Q: What is the target?

A: An acyl carrier protein from Streptomycetaceae, one of a family that shuttles growing acyl chains between enzymes. The binder is a nanobody.

Q: The target's sequence is: MTEQQLTAYLVEFIADILDLPPGEVGTDVPLEYLGVDSATALVLVTCLSEYLRREVRPVEVFDHPSVQELAEHLAGPVSEGAGAA

The starting nanobody is: DVQLVESGGGLVQAGGSLRVSCAASGRTIRIAIRGWFRQAPGKEREFVAAIDWIGGSTYYADSVKGRFTISRDSAKNTVYLQMNSLKPEDTAVYYCAASASGDEDELEEEDFYDYWGQGTQVTVSS

The two are predicted to dock like this:
């Protein structure tokens, strides 16, 4: 999975579950600011685990609390963030 | 909790065109990849095409490349398969399939897909 694919997935997920236009989902703000509460975050973790076909733990969302940070984390900084200079 | 319903199948002469559709309903937020498979009489079901629902990337079996086009209409929650230059060998029941996984390396495998439609018959006469 690329960071770009994961960003698109997260934006569409949040827009759908919070009933927002996708353009209103800021990628650089905390998920709490968008209206994602604890229950919604747990649903997101379940859906991400299915999407990636691997376990995603709630702590990964809490430690990376924006779309941008979470997508970068899930894509792996070595494989997708190779331009980290 | 996800239902897939195909439509648009029928009888067409060789060299003709046909578009089949697959409408999804239910908890479709979990669907990352949608695809088409087909099964001819006496043969195993085979991969035809797939689309990454969000990103729009498309994938085709070699036997249909250049003749078939998969596309989406997000507003109608519907995936299409436009089939051009049809051959008698394209005669099959066409199945819509959907997966919660975004793993594009696995999308040609039947076991990748969690949800299946009942199929629509496409018959290409010589």
């Amino acid at each position: 999975m690329t960071e770009q694919q994961l960003t698109a997935y997260l934006v569409e997920f949040i827009a759908d579950i919070l009933d927002l236009p996708p353009g209103e989902v800021g990628t650089d703000v905390p998920l709490e600011y968008l209206g994602v509460d604890s229950a919604t975050a747990l649903v997101l973790v379940t859906c991400l685990s299915e999407y990636l076909r691997r376990e995603v733990r709630p702590v990964e969302v809490f430690d990376h609390p924006s779309v941008q940070e979470l997508a970068e984390h899930l894509a792996g900084p070595v494989s997708e963030g190779a331009g980290a200079a | 909790d996800v239902q897939l319903v195909e439509s648009g199948g029928g009888l067409v002469q060789a060299g003709g065109s046909l578009r089949v559709s697959c409408a999804a309903s239910g908890r479709t937020i979990r669907i990352a990849i949608r695809g088409w498979f087909r099964q001819a009489p006496g043969k195993e079901r085979e991969f035809v095409a797939a689309i990454d629902w969000i990103g729009g990337s498309t994938y085709y079996a070699d036997s249909v490349k250049g003749r078939f086009t998969i596309s989406r209409d997000s507003a109608k929650n519907t995936v299409y398969l436009q089939m051009n230059s049809l051959k008698p060998e394209d005669t099959a029941v066409y199945y819509c399939a959907a997966s919660a996984s975004g793993d594009e390396d696995e999308l040609e495998e039947e076991d990748f897909y969690d949800y299946w439609g009942q199929g629509t018959q496409v018959t290409v006469s010589s």

Where is the site?

A: It spans a helical stretch of the target from Gln4 to Asp16, a second from Glu50 to Leu52, and the loop residues Met1 and Arg53. Numbering is sequential along each chain, not an antibody scheme. All structures and outcomes here are predicted, and no binding has been measured.

Q: The starting nanobody is the first template, the design to beat. What do R30S and F112Y do to it?

A: In CDR1, Arg30 forms a salt bridge with the target's Glu50. In CDR3, Phe112 rests against the target's Arg53 and hydrogen-bonds to it through the backbone. The variant is a poorer predicted binder, with no reliable placement. Losing the charge pair or adding the hydroxyl could be responsible.

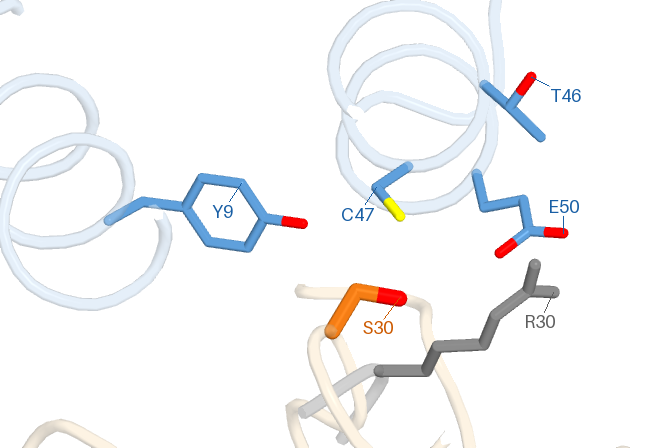
R30S near Tyr9 and Glu50, with the old side chain gray, the new one orange and target residues blue. Throughout, dashed lines are the polar contacts of just the one model drawn; a bond that most other predictions lack is treated as absent in the text.

Q: And I54L, in CDR2?

A: Ile54 lies against the target's Ala8, Tyr9 and Glu12. The modelled interface deteriorates, leaving the pose uncertain. Leucine is the same size but branches differently, so shape may matter on this template.

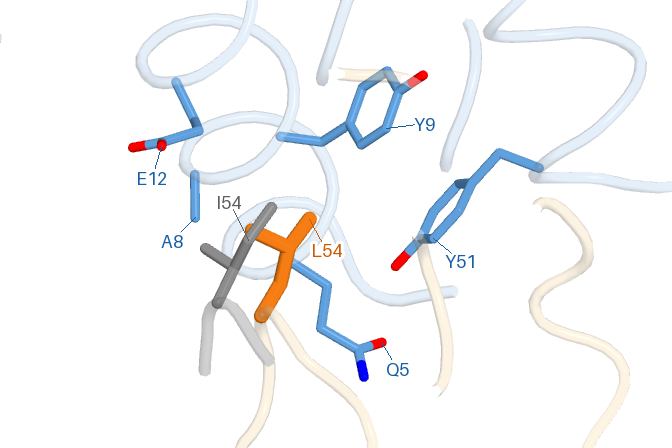
I54L beside the target's Ala8, Tyr9 and Glu12.

Q: What about S57T?

A: Ser57, also in CDR2, makes no lasting contact. Predicted binding is essentially unchanged, and the template stays. Threonine doesn't engage the target either.

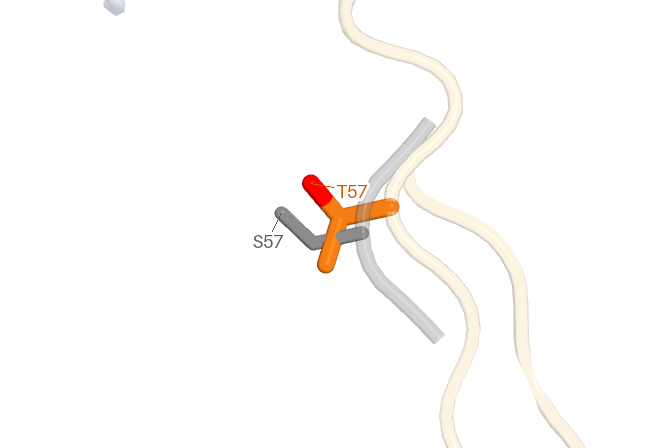
S57T, with no target residue close enough to draw.

Q: G102Y with F112N?

A: Gly102, in CDR3, makes a backbone-to-backbone hydrogen bond with the target's Tyr51, while Phe112 meets its Arg53. The pair is computed to be unfavorable, and no dependable pose emerges. Tyrosine may crowd the close backbone approach, and asparagine gives up the ring.

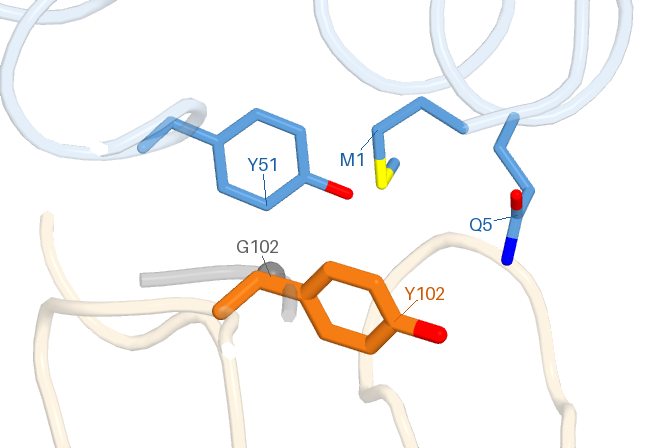
G102Y near the target's Met1, Gln5 and Tyr51.

Q: How do I29V and A32L fare in CDR1?

A: Ile29 touches the target's Phe13 and Asp16, and Ala32 its Tyr51. This is a poorer predicted binder that finds no clear position. Leucine may be too bulky against Tyr51, though the substitutions aren't separated here.

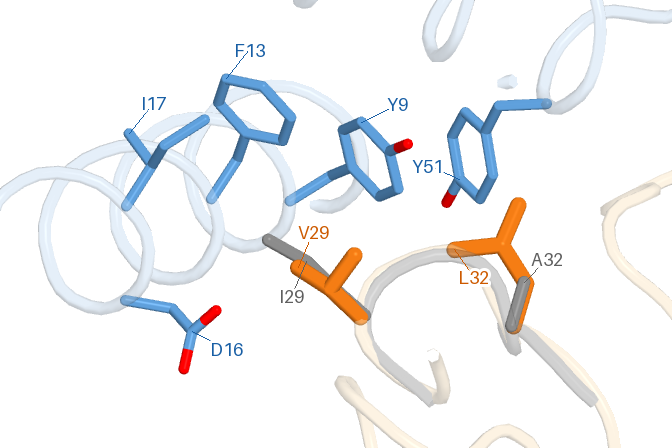
I29V and A32L laid onto the template's pose, near the target's Phe13, Asp16 and Tyr51.

Q: A100D and S101Y, in CDR3?

A: Ala100 sits against the target's Glu50, and Ser101 against its Arg53. The modelled interface deteriorates and the placement becomes doubtful. Aspartate could repel Glu50, or tyrosine could lack room.

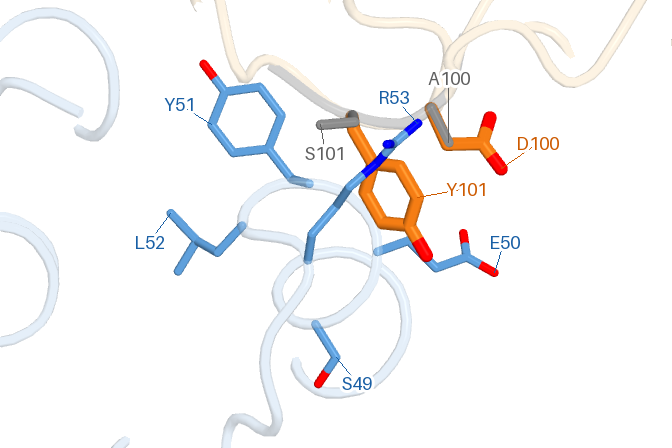
A100D and S101Y laid onto the template's pose, near the target's Glu50 and Arg53.

Q: What happens with R30D, A32P and E108T?

A: Arg30 pairs with the target's Glu50 and Ala32 touches its Tyr51; Glu108, in CDR3, has no stable contact. Together they are computed to be unfavorable, with no trustworthy pose. Charge reversal probably turns attraction into repulsion, and proline may distort CDR1.

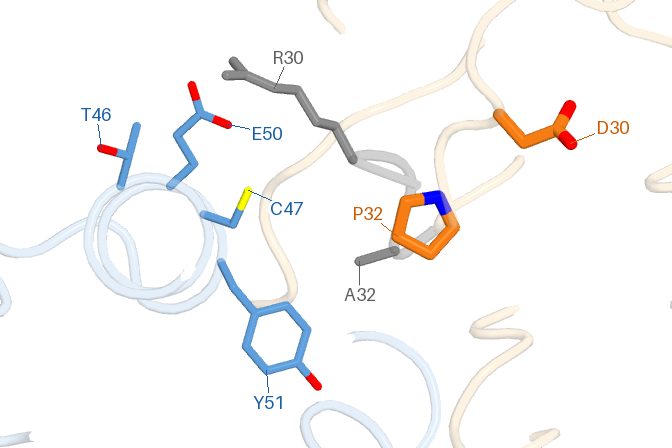
R30D and A32P laid onto the template's pose, near the target's Glu50 and Tyr51.

Q: R34M with A100P?

A: Arg34, in CDR1, has no regular partner, and Ala100 meets the target's Glu50. The modelled interface holds about level, so neither is kept. Met34 stays uninvolved and Pro100 still touches Glu50, suggesting that a compact, uncharged residue suffices there.

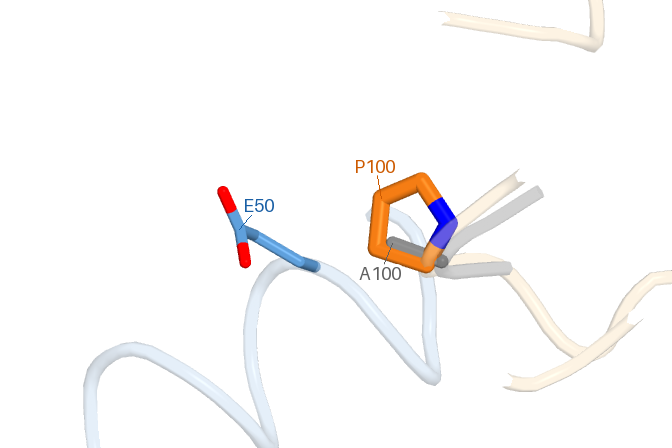
A100P beside the target's Glu50.

Q: And F112V by itself?

A: Phe112 supplies both packing and a backbone hydrogen bond to the target's Arg53. Valine makes a poorer predicted binder, without a settled pose. Being hydrophobic is apparently not enough; a broad ring may suit arginine's long, flat-ended side chain.

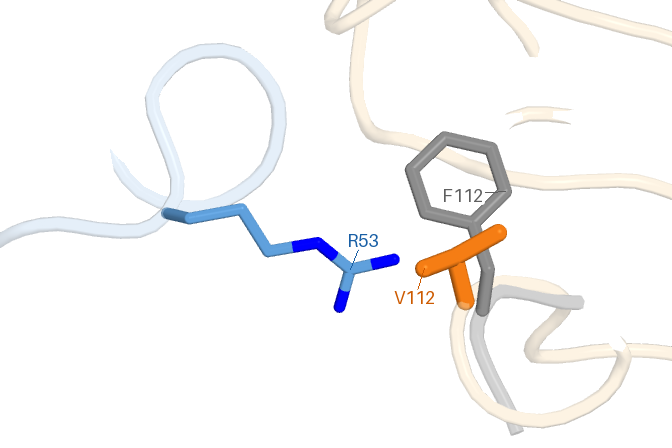
F112V beside the target's Arg53.

Q: What of I29V, D103N and L107V?

A: Ile29 contacts the target's Phe13 and Asp16. In CDR3, Asp103 grazes its Met1 and Tyr51, and Leu107 has no consistent contact. The combination is computed to be neutral and isn't carried forward. Val29 keeps both partners, Asn103 brushes Met1 and Arg53, and Val107 remains unengaged. That casts suspicion on A32L in the earlier pair.

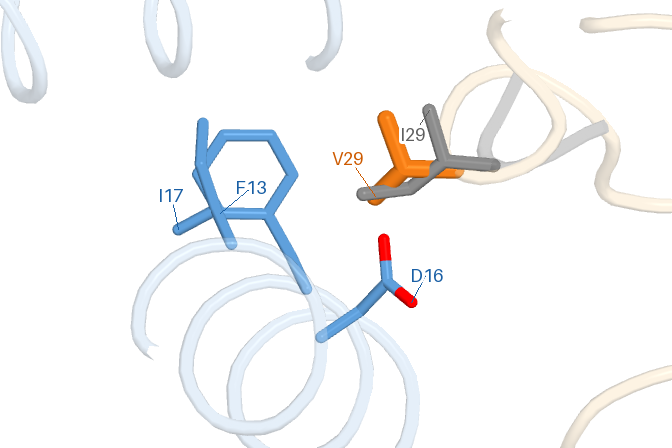
I29V near the target's Phe13, Asp16 and Ile17.

Q: D103L alone?

A: Asp103 only skims the target's Met1 and Tyr51. The modelled interface improves, and this variant becomes the template. Leu103 nestles against the target's Leu52 and Arg53, and the binder's Glu106 gains a salt bridge with Arg53. Since asparagine brought no gain in its combination, nonpolar packing seems more important than removing the charge.

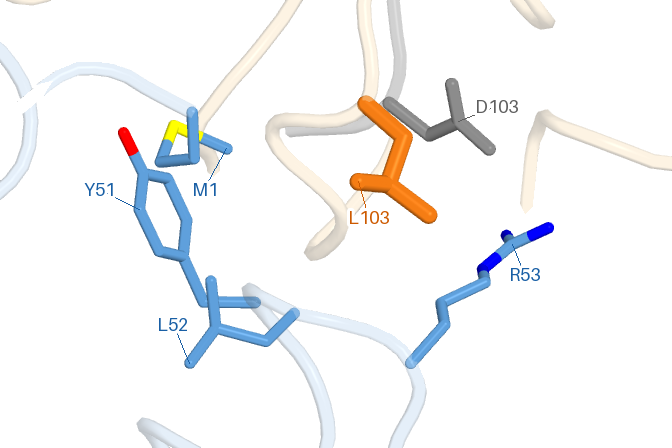
D103L among the target's Met1, Tyr51, Leu52 and Arg53.

Q: How does that template respond to G102A and L107V?

A: Gly102 holds the backbone hydrogen bond to the target's Tyr51, while Leu107 lacks a steady partner. The variant is a far poorer predicted binder, with no credible pose. L107V was tolerated earlier, so alanine is the likelier cause. Even a methyl may not fit, or the loop may need glycine's backbone freedom.

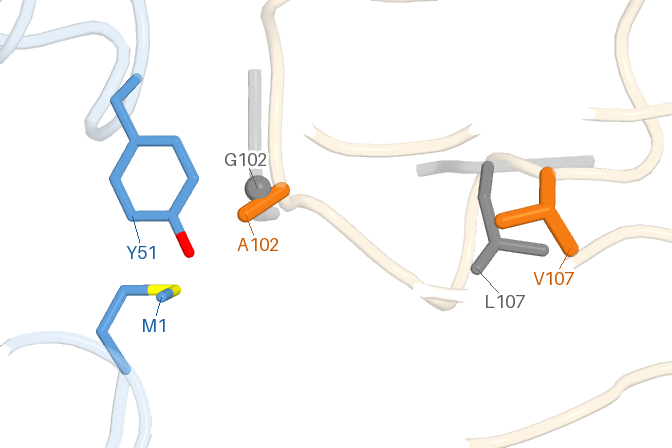
The G102A, L107V variant, with the target's Met1 and Tyr51.

Q: I29F and D52H?

A: Ile29 lies on the target's Phe13 and Asp16, and the binder's Asp52, in CDR2, lightly touches the target's Gln5. The pair is computed to be unfavorable, and its placement is uncertain. Both add a ring, and either might crowd the helix.

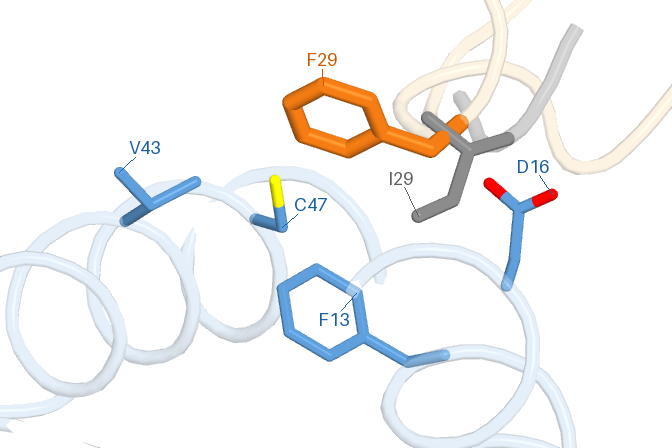
I29F near the target's Phe13, Asp16, Val43 and Cys47.

Q: What does F112T do?

A: It replaces the ring lying against the target's Arg53. The modelled interface deteriorates. Thr112 retains the backbone hydrogen bond but loses the packing, and the binder's Glu106 loses its salt bridge. The ring may help hold Arg53 in position.

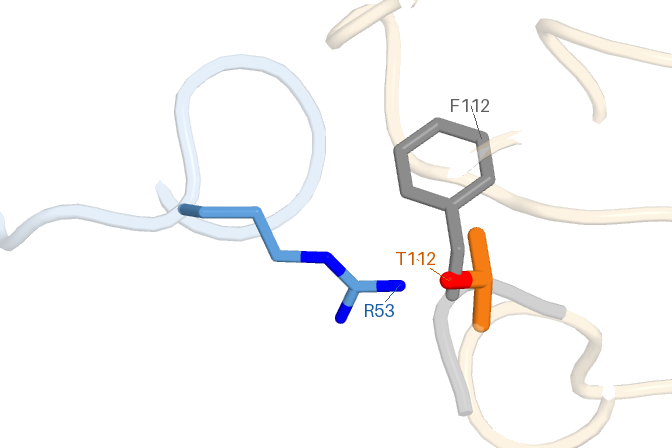
F112T beside the target's Arg53.

Q: I29E, S99Q and D114L together?

A: Ile29 meets the target's Phe13 and Asp16; Ser99 and Asp114, in CDR3, just reach its Arg53. The set is computed to be strongly unfavorable, yielding no reliable pose. Glutamate would put a negative charge beside Phe13 and Asp16, and leucine removes one near Arg53, but the blame can't be divided.

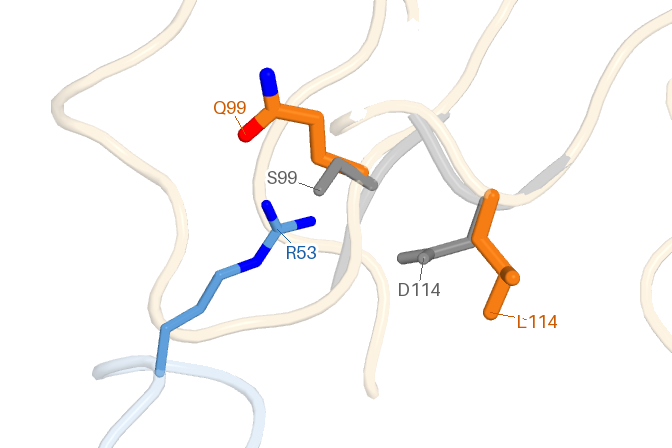
S99Q and D114L laid onto the template's pose, near the target's Arg53.

Q: And I29V, G55V and E108T?

A: Ile29 rests on the target's Phe13 and Asp16, while neither Gly55, in CDR2, nor Glu108 makes a lasting contact. This is a better predicted binder, and all three enter the template. Val29 keeps the same partners, Val55 brushes the target's Gln5, and Thr108 stays unengaged. Such small contact changes don't explain the gain.

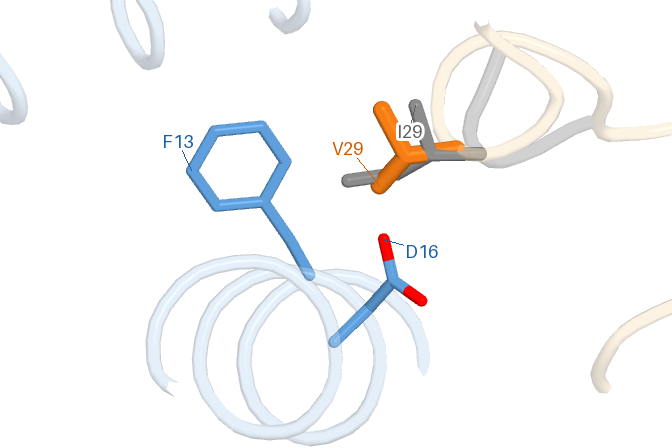
I29V beside the target's Phe13 and Asp16.

Q: What about I31L with I54L?

A: Ile31, in CDR1, has no steady contact, and Ile54 now touches the target's Ala8 and Tyr9. The modelled interface improves greatly, and both are kept. Leu54 reaches Glu12 as well, though Leu31 remains unengaged. The binder's Arg27 gains a salt bridge with the target's Asp16, Thr28 meets Glu12, and Val29 trades Asp16 for Tyr9, suggesting that CDR1 resettles. I54L alone was unfavorable on the starting nanobody, so its effect may depend on Leu31 or the intervening substitutions.

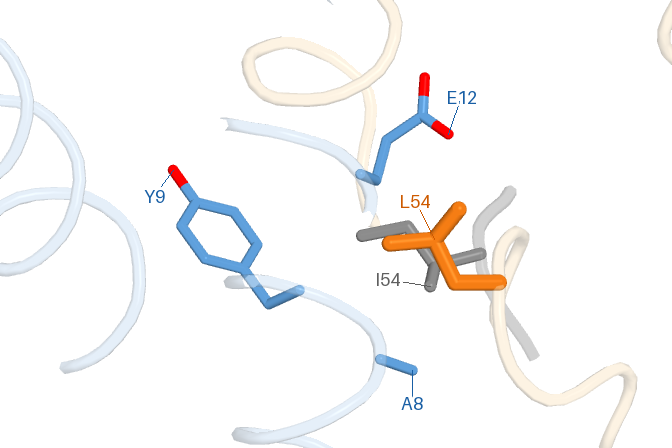
I54L against the target's Ala8, Tyr9 and Glu12.

Q: Which design is best overall?

A: That last variant, carrying I29V, I31L, I54L, G55V, D103L and E108T. It is a far better predicted binder than the start, with a confidently modelled interface.

Its sequence is: DVQLVESGGGLVQAGGSLRVSCAASGRTVRLAIRGWFRQAPGKEREFVAAIDWLVGSTYYADSVKGRFTISRDSAKNTVYLQMNSLKPEDTAVYYCAASASGLEDELTEEDFYDYWGQGTQVTVSS

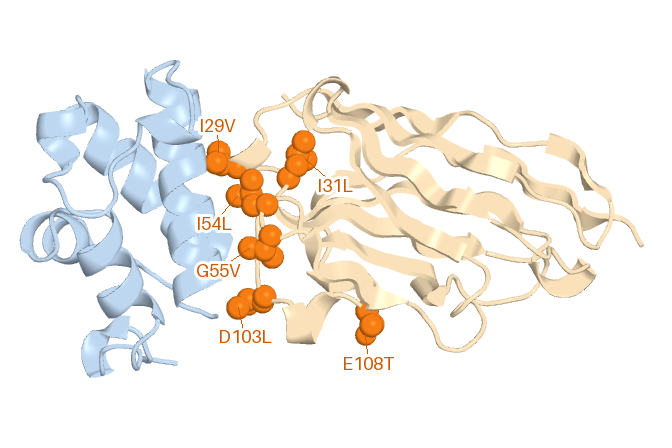
The final complex, with the target pale blue, the binder pale orange and side chains that differ from the start as orange spheres.

Q: So what does this target want from a binder?

A: Along the target's first helix, the predictions favor medium aliphatic side chains: Val29 against Tyr9, Glu12 and Phe13, and Leu54, in the right background, against Ala8, Tyr9 and Glu12. Polar contacts flank them, with Arg27 pairing with the target's Asp16, and Asp52 and Glu104 hydrogen-bonding to its Gln5.

At the target's Tyr51, they favor small binder residues, Ala32 and especially Gly102 with its backbone hydrogen bond. Around the target's Arg53, they favor nonpolar packing from Phe112 and Leu103, alongside a hydrogen bond from Ser99 and a salt bridge from Asp114.

The clearest thing to avoid is shrinking Phe112. Judging only from combined substitutions, the predictions also disfavor any side chain at binder position 102, bulk at 32 or 101, a ring or acid at 29, and acids at 30 or 100, near the target's Glu50.